# Design review: an antibody Fv against a CdiI immunity protein

The target was a CdiI immunity protein domain-containing protein from Mycobacteriaceae.

Target sequence: MEVVARFAASPEAQEGYLRGLGVGVDELALEFDDLYVHERLALTDQQAVYASEIGRRLDEMSRAADSGPWSFSALGSDRRWADLREIAAALLTSFIEHD

Starting Fv, with heavy (HC) and light (LC) chains each numbered sequentially: VH: EVQLVQSGAEVKKPGESLKISCKGSGYYVNSAWIGWVRQMPGKGLEWMGIIYPDDSDTRYSPSFQGQVTISADKSITTAYLQWSSLKASDTAMYYCARLTRRGNFGYWGQGTLVTVSS VL: DIVMTQTPLSSPVTLGQPASISCRSSQSLVDSNDINGLSWLQQRPGQPPRLLIYDASYRFSGVPDRFSGSGAGTDFTLKISRVEAEDVGVYYCMQGFQNPATFGGGTKVEIK

Predicted structure:
Amino acid sequence: MEVVARFAASPEAQEGYLRGLGVGVDELALEFDDLYVHERLALTDQQAVYASEIGRRLDEMSRAADSGPWSFSALGSDRRWADLREIAAALLTSFIEHD
Amino acid sequence: EVQLVQSGAEVKKPGESLKISCKGSGYYVNSAWIGWVRQMPGKGLEWMGIIYPDDSDTRYSPSFQGQVTISADKSITTAYLQWSSLKASDTAMYYCARLTRRGNFGYWGQGTLVTVSS
Amino acid sequence: DIVMTQTPLSSPVTLGQPASISCRSSQSLVDSNDINGLSWLQQRPGQPPRLLIYDASYRFSGVPDRFSGSGAGTDFTLKISRVEAEDVGVYYCMQGFQNPATFGGGTKVEIK
């Protein structure tokens, strides 16, 4: 829950969290990956679709061999992060509504 | 958590073939580049190459291009490093590593010791 | 290929004292996004390498805060603020800026 909420948070909140820990932007992806590996069998079908889509988009960011999405400025300026926030918000809502 | 388990130590003679493996777990739903690193006895680290298992995109260090084959089988989350004809100079520890999404060598296998002696 | 030069080759240190390791690259590691593609690895005796620091200054997950990285461009430093017995091993810098990735020659940290 907390990991998903952080993934859905504003760019400013994400940056504050990451800088407070002294880690890079990819830490958000690492936290999501750990959560998903651990929880995947407990997800509803709808939750699994959202989680899988987040994973797929993160894979595309990694595969492209482009450091751009992994900068702090990218959190607020890169559309890929905006799209991920929308999906994470939907996933978070799904946990609350128990659909 | 990400874990990489490599195949066991090998003792070989020059001219023999060999294929060693690196099996991953803990990244079931995500894909990553897998790299191979050589460490000759008492020496430092050498980057050999990387592979993206999903589409087998493979990139070699020029020093290892044509000397080894890097391959993968995504269905069993396994990467391979292969020689068609071993040389004594291939005696080394070989590590696999899973790259982080940012592209750093974040997760390492335990290593496979390959000894090639005449 | 980008040549990575580490100094010193060996760093004997008294327990509880700081250690500092230098890494210099033959060309700038700063990419178009102002990211320095430099990492630091630790290899304890008989163990695989372990990522400590990435992008010059970010600590990898599970790495104690006594490890810190600094520098930019061509000059980078790894510091251990208070060396512990478990910190014995060889430390490597590595550039991931350009293919092929290349490593420094290593710095052996040992307790004197």
């Amino acid at each position: 829950m907390e990991v998903v909420a952080r993934f859905a948070a504003s760019p400013e909140a994400q940056e504050g969290y990451l800088r407070g820990l002294g880690v890079g932007v990819d830490e958000l992806a690492l936290e999501f990956d750990d959560l998903y590996v651990h929880e995947r069998l407990a997800l509803t079908d709808q939750q699994a679709v959202y989680a899988s889509e987040i994973g797929r988009r993160l894979d595309e960011m990694s595969r492209a061999a482009d450091s751009g999405p992994w900068s702090f400025s990218a959190l607020g300026s890169d559309r890929r992060w905006a799209d991920l926030r929308e999906i994470a918000a939907a996933l978070l809502t799904s946990f609350i509504e128990h659909d | 958590e990400v874990q990489l388990v490599q195949s066991g130590a090998e003792v070989k003679k020059p001219g023999e073939s060999l294929k060693i493996s690196c099996k991953g777990s803990g990244y079931y739903v995500n894909s990553a580049w897998i790299g191979w690193v050589r460490q000759m006895p008492g020496k430092g680290l050498e980057w050999m190459g990387i592979i993206y298992p999903d589409d087998s995109d493979t990139r070699y260090s020029p020093s290892f291009q044509g000397q080894v084959t890097i391959s993968a089988d995504k269905s069993i989350t396994t990467a391979y490093l292969q020689w068609s004809s071993l040389k004594a100079s291939d005696t080394a520890m070989y590590y696999c590593a899973r790259l982080t999404r940012r592209g750093n060598f974040g997760y390492w296998g335990q290593g496979t010791l390959v000894t090639v002696s005449s | 290929d980008i040549v990575m030069t580490q100094t010193p080759l060996s760093s004997p240190v008294t327990l509880g004292q700081p250690a500092s390791i230098s890494c210099r690259s033959s060309q700038s590691l700063v990419d178009s996004n102002d990211i320095n593609g430099l990492s630091w690895l630790q290899q304890r005796p008989g163990q695989p390498p372990r990522l400590l620091i990435y992008d010059a200054s970010y600590r990898f997950s599970g790495v104690p805060d006594r490890f810190s990285g600094s520098g930019a461009g061509t000059d980078f430093t790894l510091k251990i603020s208070r060396v512990e017995a478990e910190d014995v091993g060889v430390y490597y810098c590595m550039q991931g800026f350009q293919n092929p990735a290349t490593f420094g020659g290593g710095t052996k940290v040992e307790i004197k």

All structures and binding changes came from a model's prediction of each variant's interface, and none was measured.

## The target's G24 loop and the helix around D59 and R63

The first design carried LC Y58L, replacing a CDR-L2 tyrosine that lay against target G22, V23 and G24. Binding probably persisted about unchanged, and the starting Fv remained the working design. The leucine reached only G24, while LC R59 gained a hydrogen bond to the backbone of target L21, which may have offset the smaller footprint.

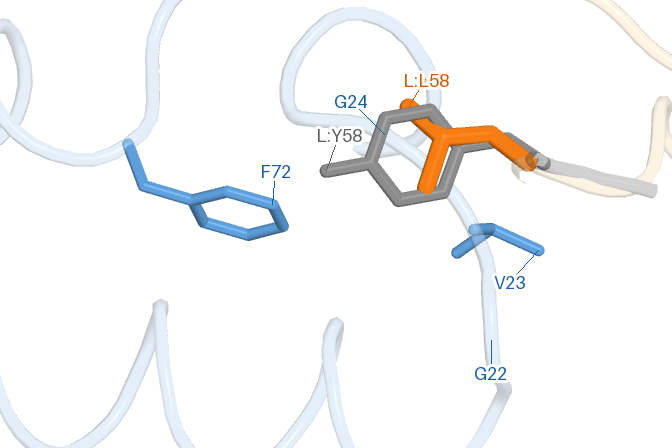
LC Y58L beside target G22, V23, G24 and F72, with the old side chain gray, the new one orange and the target's residues blue. Each close-up shows one of several predicted models, with close polar atoms joined by dashes; the text goes by what most predictions agree on, which may be fewer bonds.

HC R101N replaced a CDR-H3 arginine that formed salt bridges with target D33 and D59, hydrogen-bonded to L58 and S62, and leaned on W70. It was predicted to be a strongly affinity-reducing change and was dropped. The model could not place the variant reliably. A short, neutral asparagine presumably could not span the two acids.

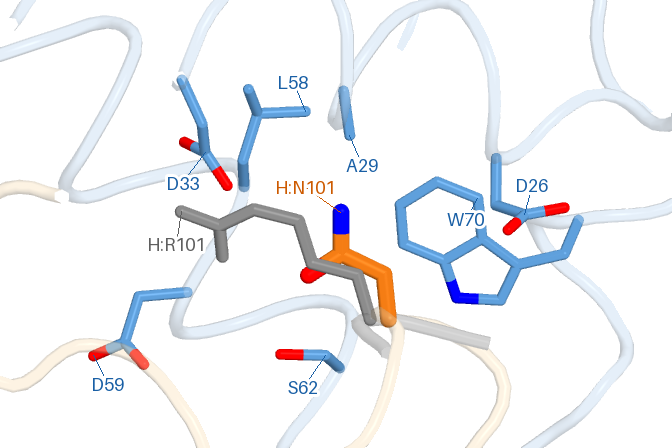
HC R101N among target residues including D33, L58, D59, S62 and W70.

HC D55L removed a CDR-H2 aspartate that was salt-bridged to target R63. Predicted binding trailed that of the working design, so the aspartate stayed. The leucine still touched R63, but HC D57 lost its own salt bridge to that arginine. Nonpolar contact seemed a poor substitute for charge pairing, even though HC R59 no longer held a like charge near R63.

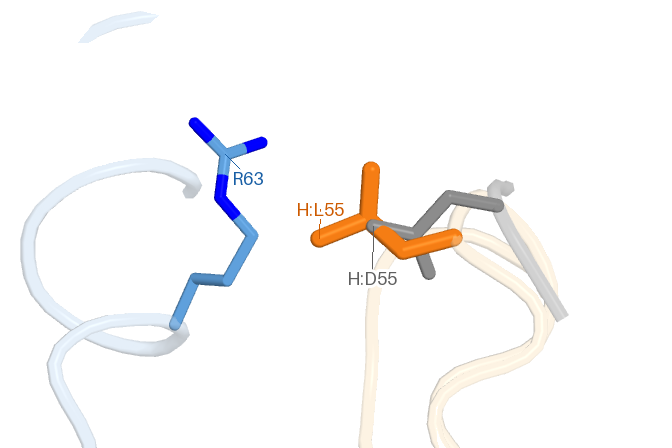
HC D55L next to target R63.

The next design paired HC Y52H, at a tyrosine resting on target R63, with LC Y58A, at the tyrosine covering target G22 to G24. The computed binding outlook was strongly negative, and neither mutation was kept. No dependable complex emerged. Both mutations shrank a contacting side chain, but their effects could not be separated.

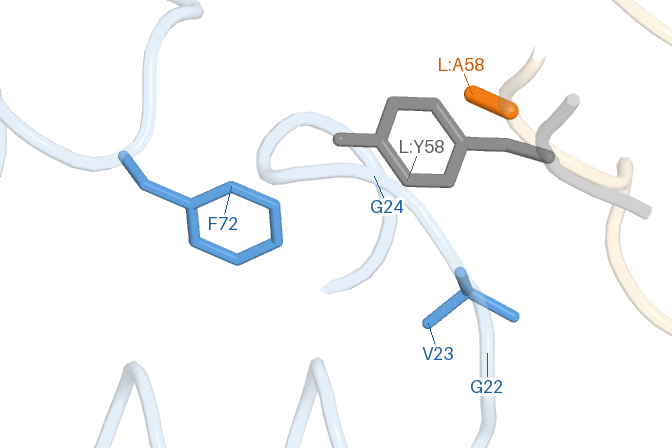
LC Y58A with target G22, V23, G24 and F72.

HC Y52D, on its own, put an acid in place of the ring against target R63. In silico, it lowered affinity sharply, and it was rejected. With the binding mode unresolved, there were no new contacts to read. Although aspartate complements arginine in charge, this position probably needed a broad aromatic face for R63 to lie against.

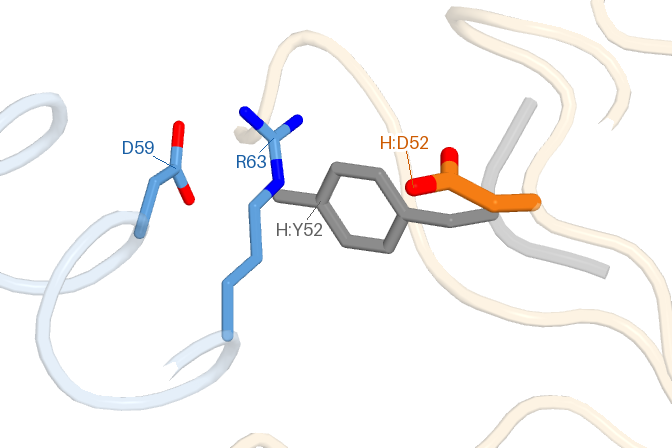
HC Y52D near target D59 and R63.

HC Y52K and HC R101K placed lysines at the contact with target R63 and at the bridge between target D33 and D59. Modelled binding was severely impaired, and the working design stood. The Fv had no trustworthy placement. Lysine might repel R63 at the first site and lack arginine's spread of hydrogen-bond donors at the second, but neither effect was isolated.

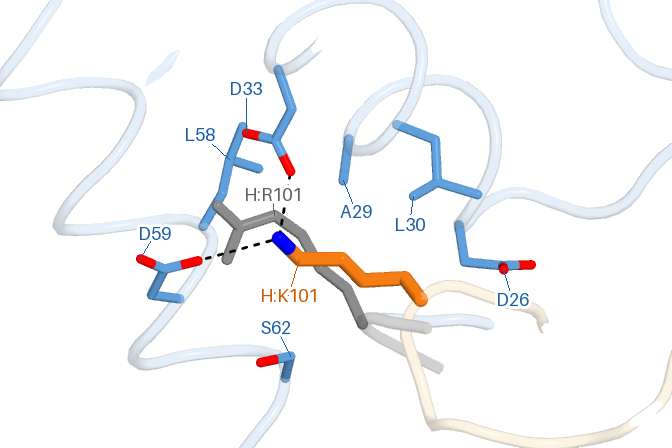
HC R101K among target residues including D33, L58, D59 and S62.

## Target L30, the S67 to S71 patch and the acidic site

HC Y107W and LC S61G altered two residues that only grazed target L30. Binding probably stayed about the same, and the pair was not carried forward. The tryptophan settled against L30, while the glycine made no lasting contact. Either the added packing was worth little or the mutations offset each other.

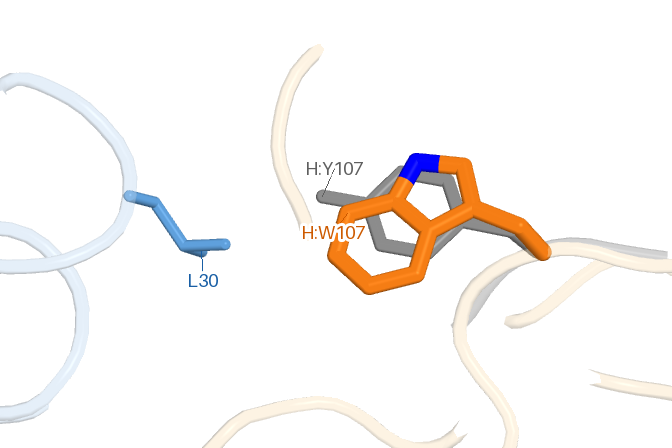
HC Y107W beside target L30.

HC N30Y changed a residue that brushed target D59, and in the same design LC I35M changed one that rested on target S71. Together they were predicted to enhance affinity, and both entered the working design. The tyrosine had no consistent target contact, whereas the methionine reached target S67 and W70 as well as S71. Its longer, flexible side chain may have fitted that patch better, though neither mutation was tested alone.

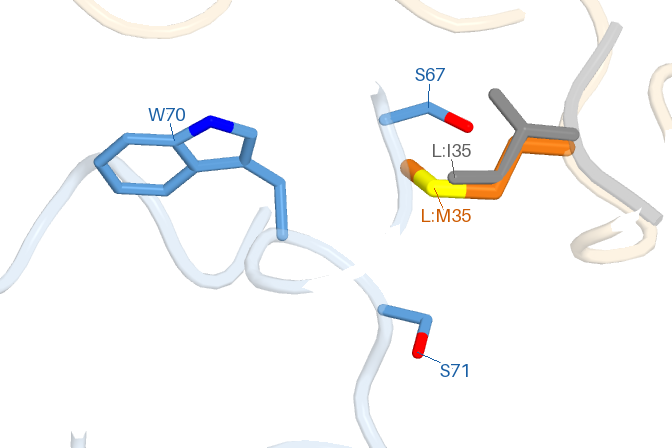
LC I35M with target S67, W70 and S71.

HC D55E lengthened an acid paired with target R63, and LC M35H replaced the methionine lying across target S67, W70 and S71. Predicted binding fell far behind that of the working design, and both were discarded. The model found no convincing arrangement. A misaligned salt bridge, a rigid polar ring against W70, or both could have been responsible.

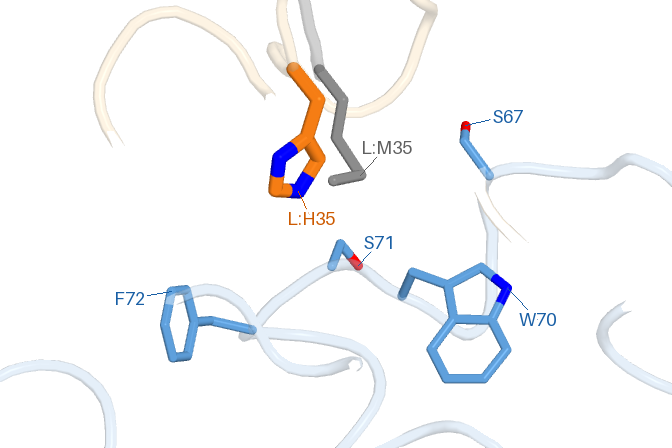
LC M35H laid onto the earlier design's pose, with target S67, W70, S71 and F72.

HC R101V exchanged the arginine linking target D33 and D59 for a small, branched hydrophobe. The predicted outlook for binding was very poor, so the arginine remained. As with asparagine, no reliable complex was obtained, which again suggested that the site needed reach and positive charge.

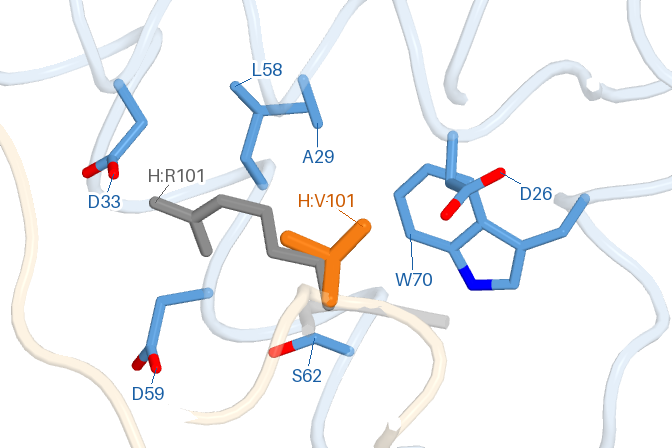
HC R101V among target residues including D33, L58, D59, S62 and W70.

## The light chain along target G22 to D26

LC Y58K replaced a tyrosine that, in this working design, contacted target V23, G24 and F72. In silico, affinity dropped steeply, and the mutation was set aside. The lysine only skimmed V23 and G24, and the Fv shifted, costing LC Y54 and LC R59 their hydrogen bonds to the backbone of target G24 and G22, respectively. Since leucine had been tolerated, a charge beside this nonpolar patch was a likelier cause than loss of the ring.

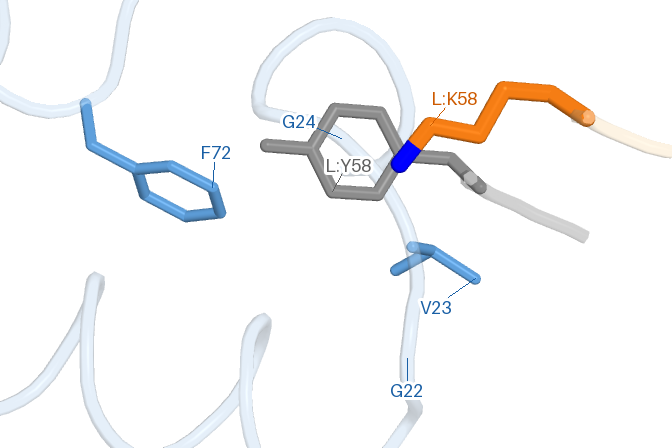
LC Y58K with target G22, V23, G24 and F72.

LC M35F, facing target S67, W70 and S71, was combined with LC Y58L, facing target V23, G24 and F72. Modelled binding was roughly preserved, and the working design did not change. Phenylalanine kept the methionine's partners, but leucine made only glancing contact with G22 and G24. Elsewhere, HC V29 gained contact with target V37, while HC D57 and HC R102 lost some packing and LC Y54 lost its hydrogen bond to G24. Both mutated sites appeared to accept another hydrophobic residue, at least in combination.

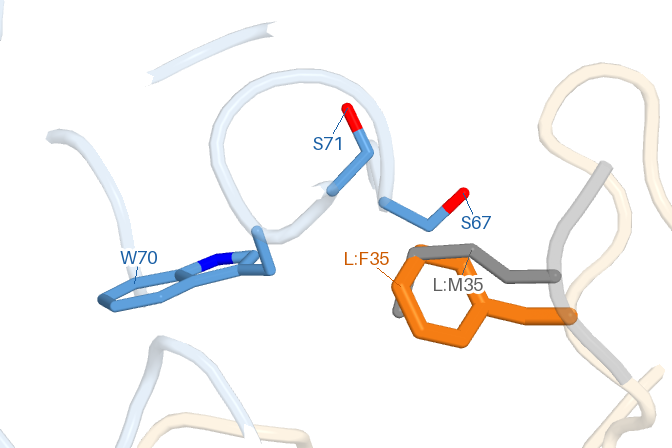
LC M35F with target S67, W70 and S71.

LC Y54T shortened a framework tyrosine that touched and hydrogen-bonded to target D26 and the backbone of G24. Binding probably improved, and the mutation joined the working design. The threonine made no persistent target contact. However, LC R59 gained a hydrogen bond to the backbone of target L21, and HC R101 now bonded to target S62 through its side chain instead of its backbone. Removing the bulky ring may have let the Fv seat better, though the contacts did not fully explain the gain.

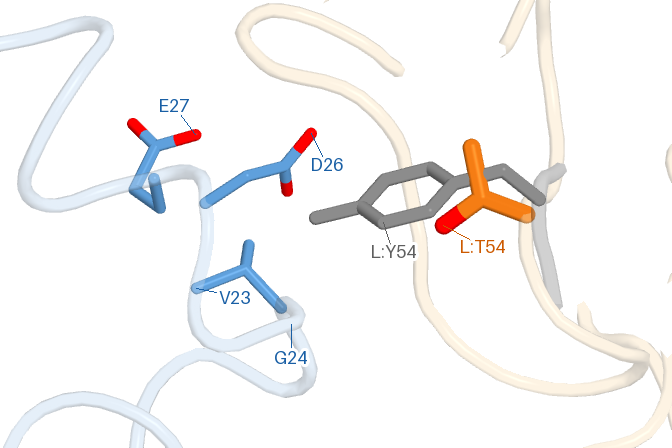
LC Y54T near target V23, G24, D26 and E27.

## The heavy-chain loops and the CDR-L2 edge

HC Y52N substituted a small, neutral amide for the ring on target R63. It was predicted to reduce affinity and was not adopted. The asparagine did not stay in contact with the target. HC W33 and HC D55 also lost interactions with R63, and HC S31 lost its packing against target D59, suggesting that the tyrosine helped organize the surrounding site.

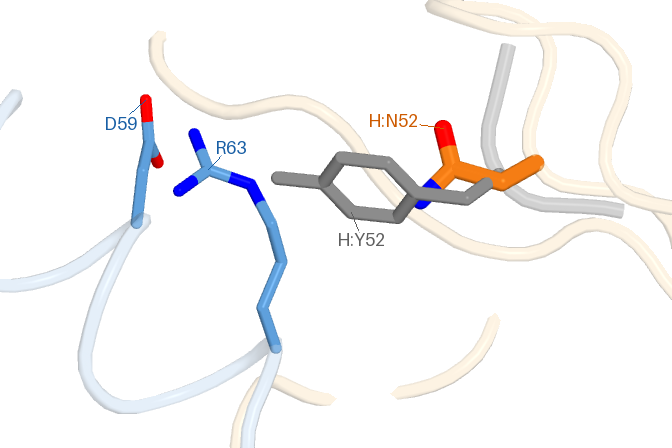
HC Y52N near target D59 and R63.

HC Y28I replaced a CDR-H1 tyrosine lying against target D33 and Y36. Computed binding resembled that of the working design, which was retained. The isoleucine had no stable target contact, and HC R101 regained its backbone hydrogen bond to target S62. The tyrosine's packing thus seemed dispensable or easily compensated.

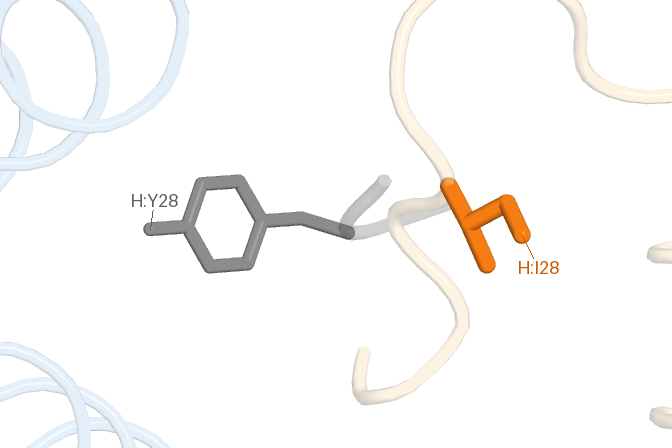
HC Y28I with the old binder laid onto the new pose and no target residue close enough to be drawn.

HC R102W changed an arginine that touched target D26, S67 and W70, while LC R59L changed one that hydrogen-bonded to the backbone of target L21 and G22. The modelled binding outlook was strongly negative, and both arginines were kept. The complex was too uncertain to interpret. Crowding by tryptophan, a lost side-chain hydrogen bond or less positive charge facing an acidic target could each have contributed.

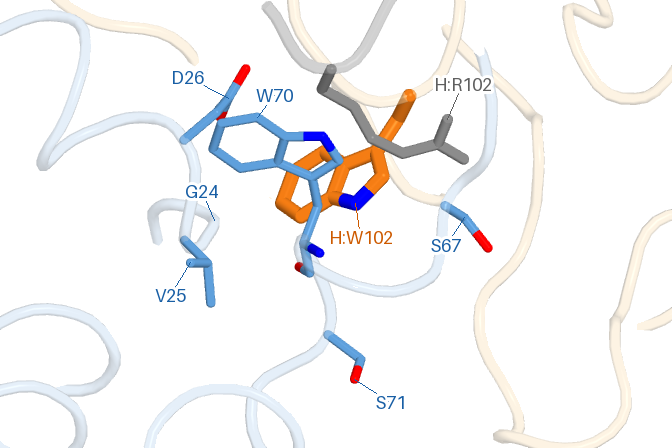
HC R102W laid onto the earlier design's pose, with target residues including D26, S67, W70 and S71.

## The whole interface

The best design carried HC N30Y, LC I35M and LC Y54T. It was predicted to bind far better than the starting Fv, with moderate confidence in its modelled interface.

Final sequence: VH: EVQLVQSGAEVKKPGESLKISCKGSGYYVYSAWIGWVRQMPGKGLEWMGIIYPDDSDTRYSPSFQGQVTISADKSITTAYLQWSSLKASDTAMYYCARLTRRGNFGYWGQGTLVTVSS VL: DIVMTQTPLSSPVTLGQPASISCRSSQSLVDSNDMNGLSWLQQRPGQPPRLLITDASYRFSGVPDRFSGSGAGTDFTLKISRVEAEDVGVYYCMQGFQNPATFGGGTKVEIK

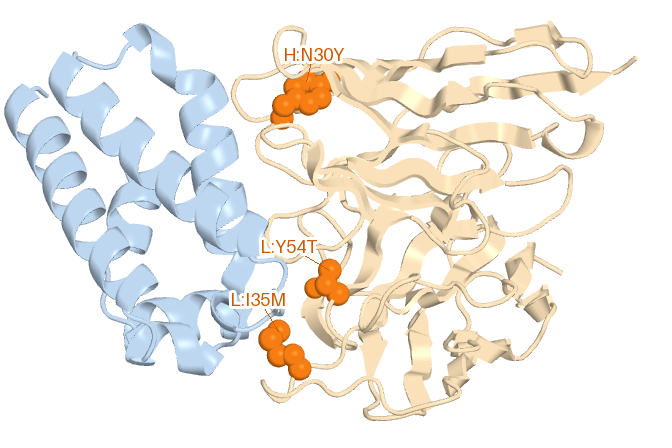
The final complex, with the target pale blue, the binder pale orange and the side chains that differ from the start as orange spheres.

The predictions favored two heavy-chain anchors. One was arginine at HC 101, bridging target D33 and D59. The other was a cradle for target R63, built from the rings of HC Y52 and W33 and the acids HC D55 and D57. On the light chain, they favored a hydrophobic residue such as methionine at LC 35 against target W70, although that evidence came only from paired mutations. They also favored tyrosine or leucine at LC 58 and the smaller threonine over tyrosine at LC 54, while HC 28, HC 107 and LC 61 tolerated the changes tried.

The predictions argued against short, neutral residues at HC 101, small polar residues at HC 52, a hydrophobe at HC 55 and lysine at LC 58. They also gave reason to keep the arginines at HC 102 and LC 59 until each has been tested alone.